User: The target is a YlxR domain-containing protein from Bacillota.

Target sequence: MRKIPQRTCIVCGEKIDKKNLIRVVKNKEGEVFYDPTGKANGRGAYLCGSDECTEAILKKNALNRAFKMEIDEAVKLKIMDDVKNAKK

Starting nanobody, numbered sequentially along the chain: EVQLVESGGGLVKPGGSLRLSCAASGFTVGDYWLAWFRQAPGKEREFVSKIMLGDRTEYADSVKGRFTISRDNAKNSLYLQMNSLRAEDTAVYYCARVDIYNGEEEFIWGQGTLVTVSS

Predicted complex (target, then binder):
Amino acid sequence: MRKIPQRTCIVCGEKIDKKNLIRVVKNKEGEVFYDPTGKANGRGAYLCGSDECTEAILKKNALNRAFKMEIDEAVKLKIMDDVKNAKK
Amino acid sequence: EVQLVESGGGLVKPGGSLRLSCAASGFTVGDYWLAWFRQAPGKEREFVSKIMLGDRTEYADSVKGRFTISRDNAKNSLYLQMNSLRAEDTAVYYCARVDIYNGEEEFIWGQGTLVTVSS
């Protein structure tokens, strides 16, 4: 028996099946990137994919808080673009 | 060191009001999600309310319209205004900082403050 685990969106707080969430990962090297596979090694931060939650990556530093680190704006913009393109 | 200290609990009659406070130290309340939980005797600790980024709030159905969560960043404090109190609201109320780690909520708890609603 296998249930899909749920994860909490770091912005809106909704608990959603993990497979329906967008995963951003921080690996051991401190690199932060969008993980479309769900399998990249590292610590995950999950987003529901709404426009409001995606914009919080830049406008509210949602990933900085989730990973407790400073993240370059260019990295955040890259992640936002990747997430938005994945929704198309 | 991260600490949360609740106050404002006490004995109140049904229909009355109380305002709980939670003083935080070791972190800035505006940077984190914060929550109130409660635990009645013989029951599991249950969610009451949380406040998230941008002051987005969420309430348990049993307290909607009666309780209001808020924070004051200048005083580094979290509050719970409880109105129209009922006997069922009797519990120890806990303030918590909510961390999201690897997609799951983790809590740093205060010590609790007792609220008794009784005639």

Model: Every structure and binding effect described here is a computational prediction, not a measurement.

User: With L53S+I100H in the binder, is binding tightened or loosened?

Model: Greatly loosened, by the look of the prediction. In the starting design, our reference, L53 rests against target R65, and I100 against target T8 and I10. The variant has no reliable pose, and either change could be responsible.

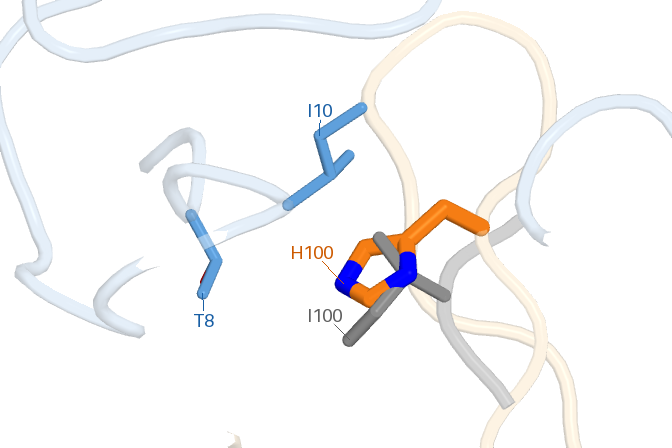
I100H beside target T8 and I10, with the old side chain gray, the new one orange and target residues blue. These views use one predicted model apiece and draw its polar contacts as dashes; some don't hold up in repeat predictions, and the text doesn't count them.

User: Assuming the D31F design were built, would it beat the reference?

Model: Probably not; it is predicted to fall short. Binder D31, in CDR1, hydrogen-bonds through its backbone to target R65. Phenylalanine has the same backbone and its placement is uncertain, so that contact doesn't explain the decline.

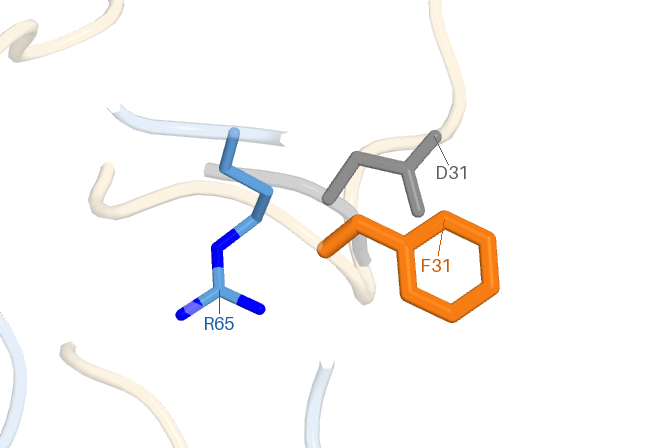
D31F beside target R65.

User: Is K50N+I100V expected to enhance or reduce affinity?

Model: It is expected to reduce it. Binder K50 only grazes target G13, while valine shortens the side chain lying against target T8 and I10. Lost packing may contribute, but the pose is unresolved and the changes cannot be separated.

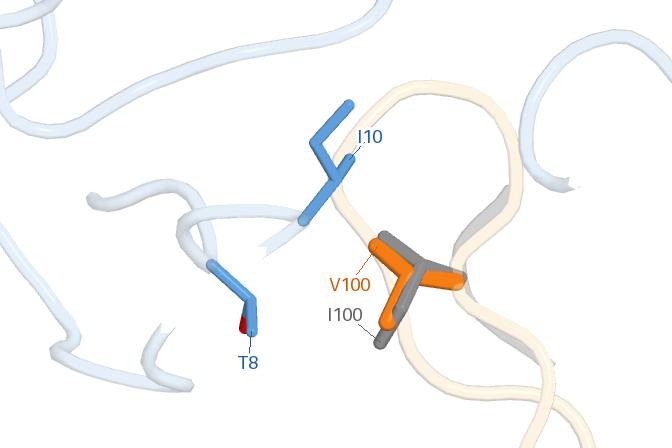
I100V beside target T8 and I10.

User: Is D31F+N102G expected to increase affinity?

Model: No; a decrease is expected. Besides replacing D31 near target R65, this alters CDR3's N102, which hydrogen-bonds through its backbone to target R7 and through its side chain to the backbone of target G44. Neither replacement can be placed with confidence.

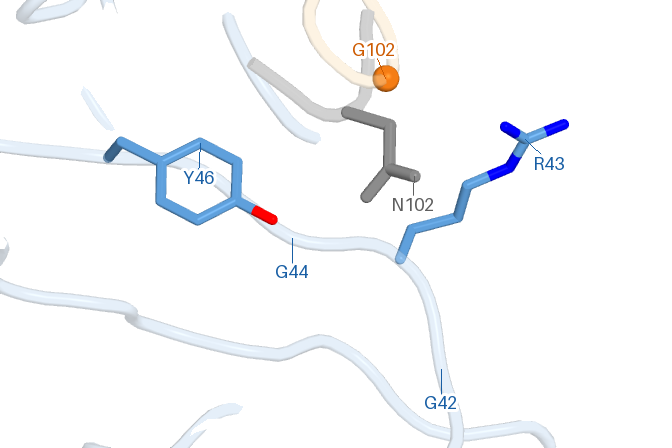
N102G beside target G42, R43, G44 and Y46.

User: I need a binder at least as good as the reference. Does I100W+E105Q clear that bar?

Model: No, it is predicted to fall short. Tryptophan may be too bulky beside target T8 and I10, and glutamine lacks the charge behind E105's salt bridge to target K15. Without a dependable pose, both explanations remain inferences.

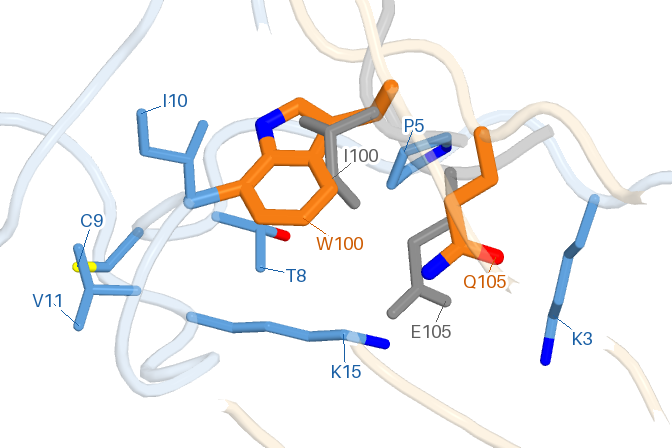
I100W+E105Q with target residues including T8, I10 and K15.

User: Does N102G alone tighten or loosen binding?

Model: It loosens it, according to the prediction. Glycine has no side chain to reach target G44 and makes loops more flexible. Either effect could explain why no clear pose emerges.

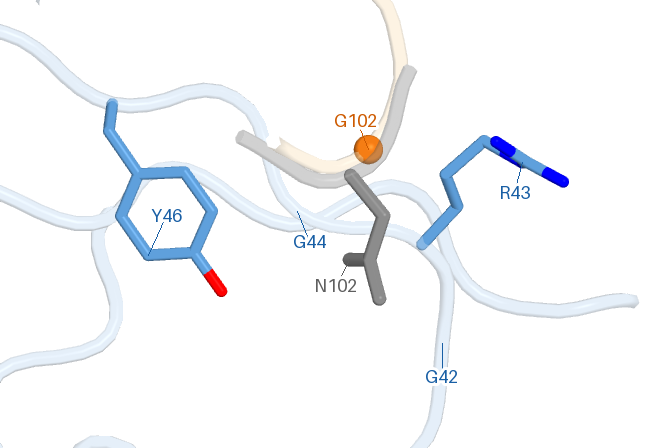
N102G with target G42, R43, G44 and Y46.

User: If N102F were built, would it outperform the reference?

Model: Probably not; its computed binding is weaker, and its pose is uncertain. Like glycine, phenylalanine cannot supply the side-chain hydrogen bond to target G44, which suggests that bond matters in this reference.

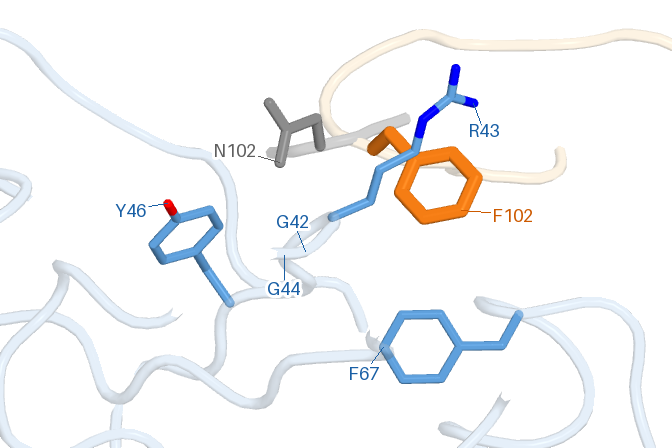
N102F beside target G42, R43, G44, Y46 and F67.

User: Should M52Y+Y101W be affinity-enhancing or affinity-reducing?

Model: It is expected to be reducing. Binder M52 brushes target C12 and G13, and Y101 lies against target R43. Both replacements are larger and might crowd the interface, but there is no trustworthy pose to check.

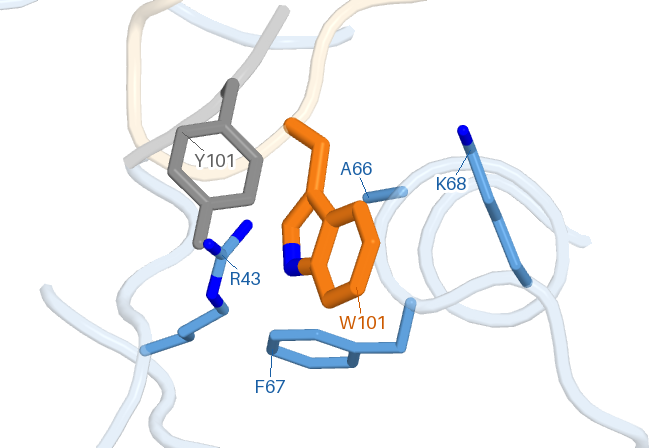
Y101W beside target R43, A66, F67 and K68.

User: Is G30D+G54N expected to raise affinity?

Model: Yes, an increase is expected, and this becomes the reference. Binder G30 has no consistent partner, whereas D30 forms a salt bridge and a backbone hydrogen bond with target K60, an acid meeting a base. Binder position 54 goes from grazing K60 to resting against target C12.

The wider interface shifts too. Binder W33 and L53 gain hydrogen bonds to the backbone of target I10 and V11, respectively, and binder M52 settles against C12. Binder L53, G103 and E104 lose their respective contacts with target R65, T8 and R7. Neither change can be credited alone.

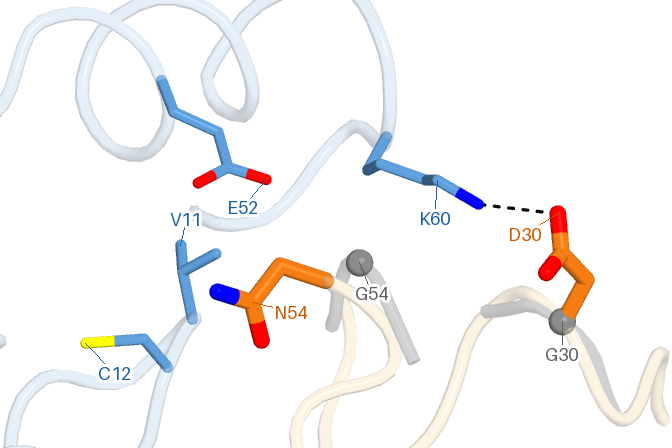
G30D+G54N with target V11, C12, E52 and K60, the old binder laid onto the new pose.

User: Does D31F+I100L at least match this reference?

Model: Yes, and it is predicted to surpass it, so both changes carry forward. Binder D31, by now salt-bridged to target R65, gives way to a ring lying against target K60. L100 reaches target T8 and I10, where isoleucine reaches only I10.

Binder R56 gains contact with target E14, and binder E106 a salt bridge to target K68, although framework R71 nears the similarly charged target K60. Binder W33 loses target T8, and N102 its bond to target G44. Since D31F alone is unfavorable in the starting design, either the shifted interface suits it or leucine outweighs its cost.

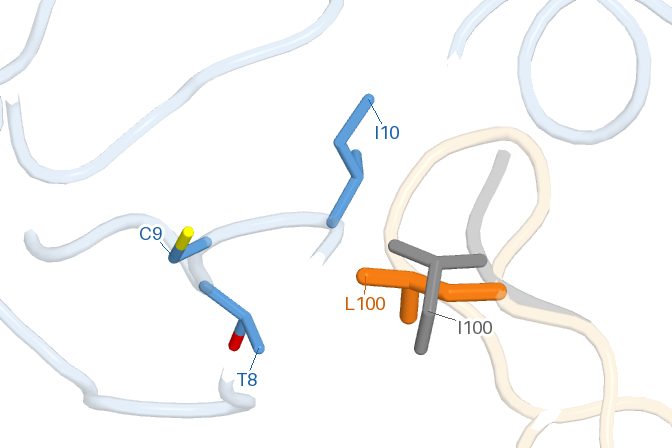
I100L beside target T8, C9 and I10.

User: With M52E, is binding tighter or looser?

Model: Much looser, as modelled. Binder M52, in CDR2, sits against target C12. Glutamate yields no convincing pose, plausibly because burying a charge against that uncharged patch is costly.

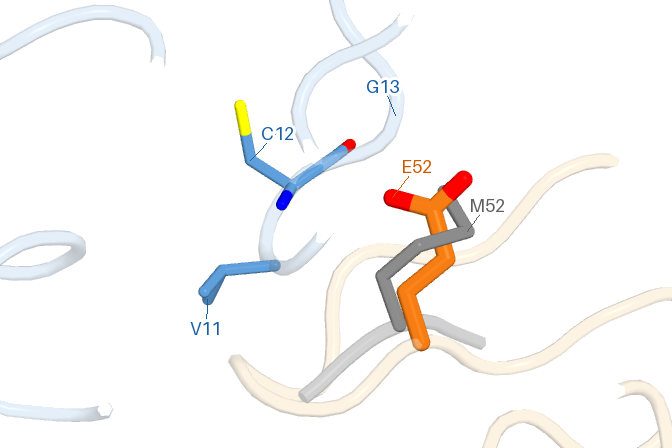
M52E beside target V11, C12 and G13.

User: Would a Y32M design beat the reference?

Model: Probably not; it is predicted to fall far short. Both side chains lie against target R65, and other contacts are traded: binder F31 gains R65, for example, while binder R56 loses target E14. The contacts don't explain so large a drop, though an aromatic ring may suit arginine's flat, charged end better than methionine does.

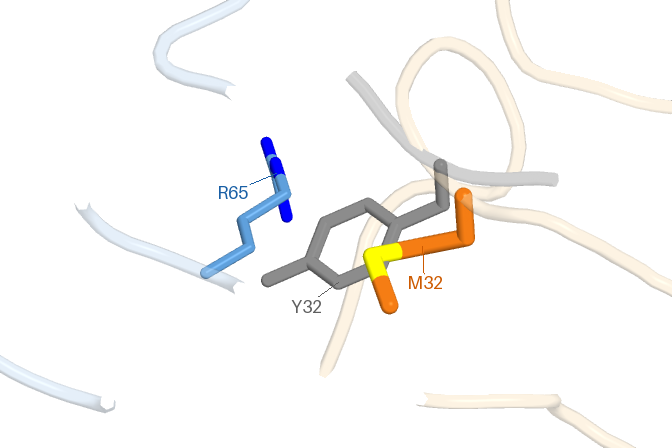
Y32M beside target R65.

User: Is D99N+N102G likely to enhance affinity or reduce it?

Model: It is expected to enhance it, making this the reference. Binder D99 only skims target R65, whereas N99 nestles against it and hydrogen-bonds to its backbone, perhaps because an amide can donate a hydrogen bond. Binder F31 also gains R65 and R56 gains target C12, while Y101 loses a hydrogen bond to target R43.

Binder position 102 merely brushes R43 before and after. With the bond to target G44 already gone, glycine may now cost little, though neither change is isolated here.

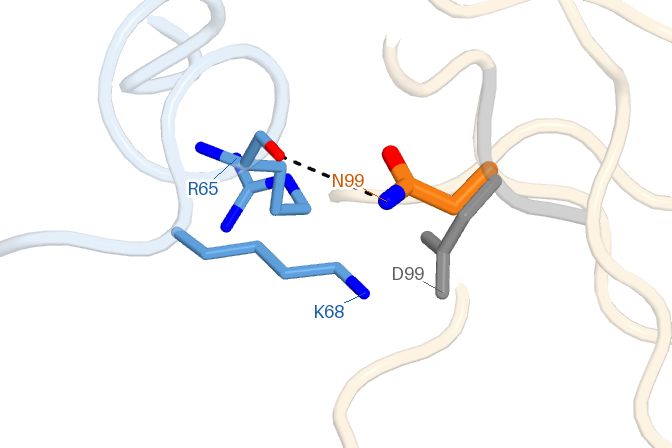
D99N beside target R65 and K68.

User: Is an increase in affinity expected from Y32W+L100D?

Model: No; a large decrease is expected. Binder W32 stays against target R65, but D100 gives up leucine's packing with target T8 and I10, scarcely reaching T8. Binder D30 also loses packing with target K60. A charge facing nonpolar I10 is a plausible cause, although tryptophan may contribute.

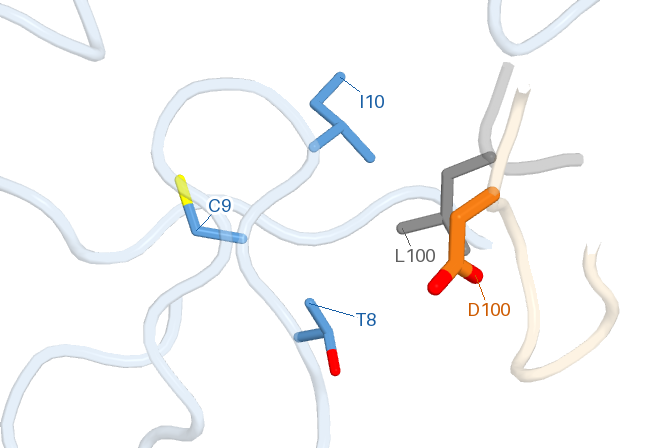
L100D beside target T8, C9 and I10.

User: I need to equal the reference or better. Does M52F qualify?

Model: Yes, it surpasses it in predicted binding and becomes the reference. Methionine contacts target C12, while phenylalanine covers both C12 and G13. That broader nonpolar contact seems to outweigh binder W33 and R56 losing packing with target V11 and C12, respectively. The similar M52Y comes with Y101W in the starting design, so it is not a direct comparison.

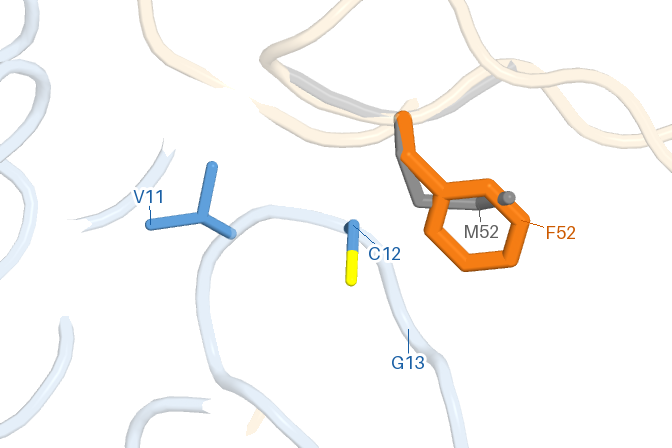
M52F beside target V11, C12 and G13.

User: Does W33S tighten binding or loosen it?

Model: It loosens it sharply in the prediction, so W33 stays. This binder tryptophan covers target I10 and G13 and hydrogen-bonds to the backbone of target I10 and V11. Serine is probably too small to do both jobs, and no reliable pose remains.

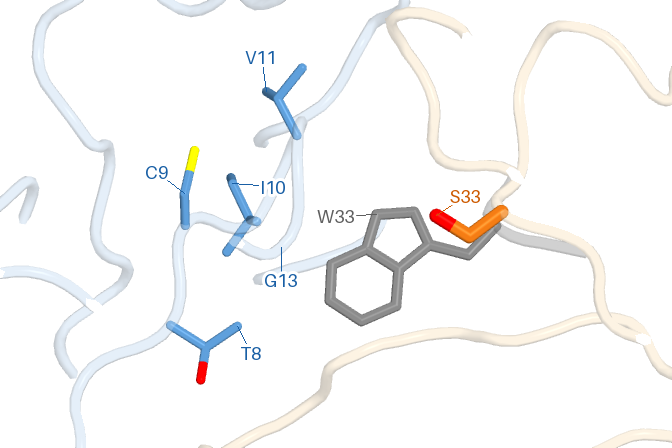
W33S beside target T8, C9, I10, V11 and G13.

User: Which design comes out best overall?

Model: The one carrying G30D+D31F+M52F+G54N+D99N+I100L+N102G. It is predicted to bind far better than the start, with a confidently modelled interface.

Its sequence: EVQLVESGGGLVKPGGSLRLSCAASGFTVDFYWLAWFRQAPGKEREFVSKIFLNDRTEYADSVKGRFTISRDNAKNSLYLQMNSLRAEDTAVYYCARVNLYGGEEEFIWGQGTLVTVSS

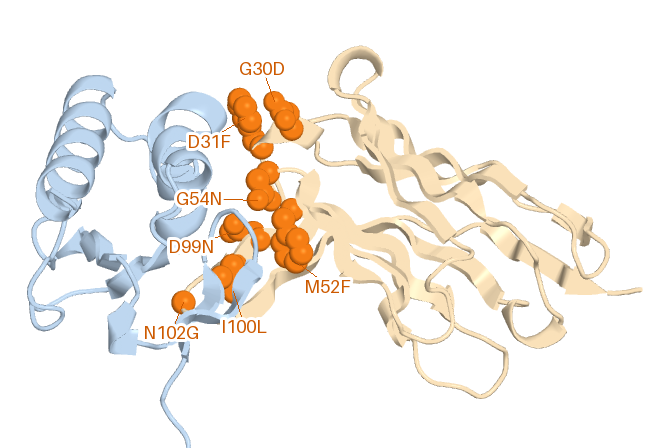
The final complex, with the target pale blue, the binder pale orange and side chains that differ from the start as orange spheres.

User: What does this target want from a binder?

Model: The predictions favor nonpolar cover and backbone hydrogen bonds along target T8 to G13. Binder W33 supplies both, F52 lays a ring over C12 and G13, L53 pairs its backbone with V11, and L100 meets T8 and I10. Nearby, binder N54 contacts target C12 and E52.

Around target K60 and R65, they favor aromatic rings at binder positions 31 and 32 and an amide at 99, while binder Y101 lies against target R43, A66, F67 and K68. Charges appear useful where they have partners: binder D30 with target K60, R56 with target E14, and E106 with target K68. Single changes most directly support Y32, W33 and F52; the other preferences rest on paired changes or modelled contacts.

The predictions argue against serine at binder position 33, methionine in place of the ring at 32, and an acid at 52 or, less certainly, at 100. Changes at 31 and 102 are best judged in context, since the same replacement appears in both weaker and stronger predicted binders.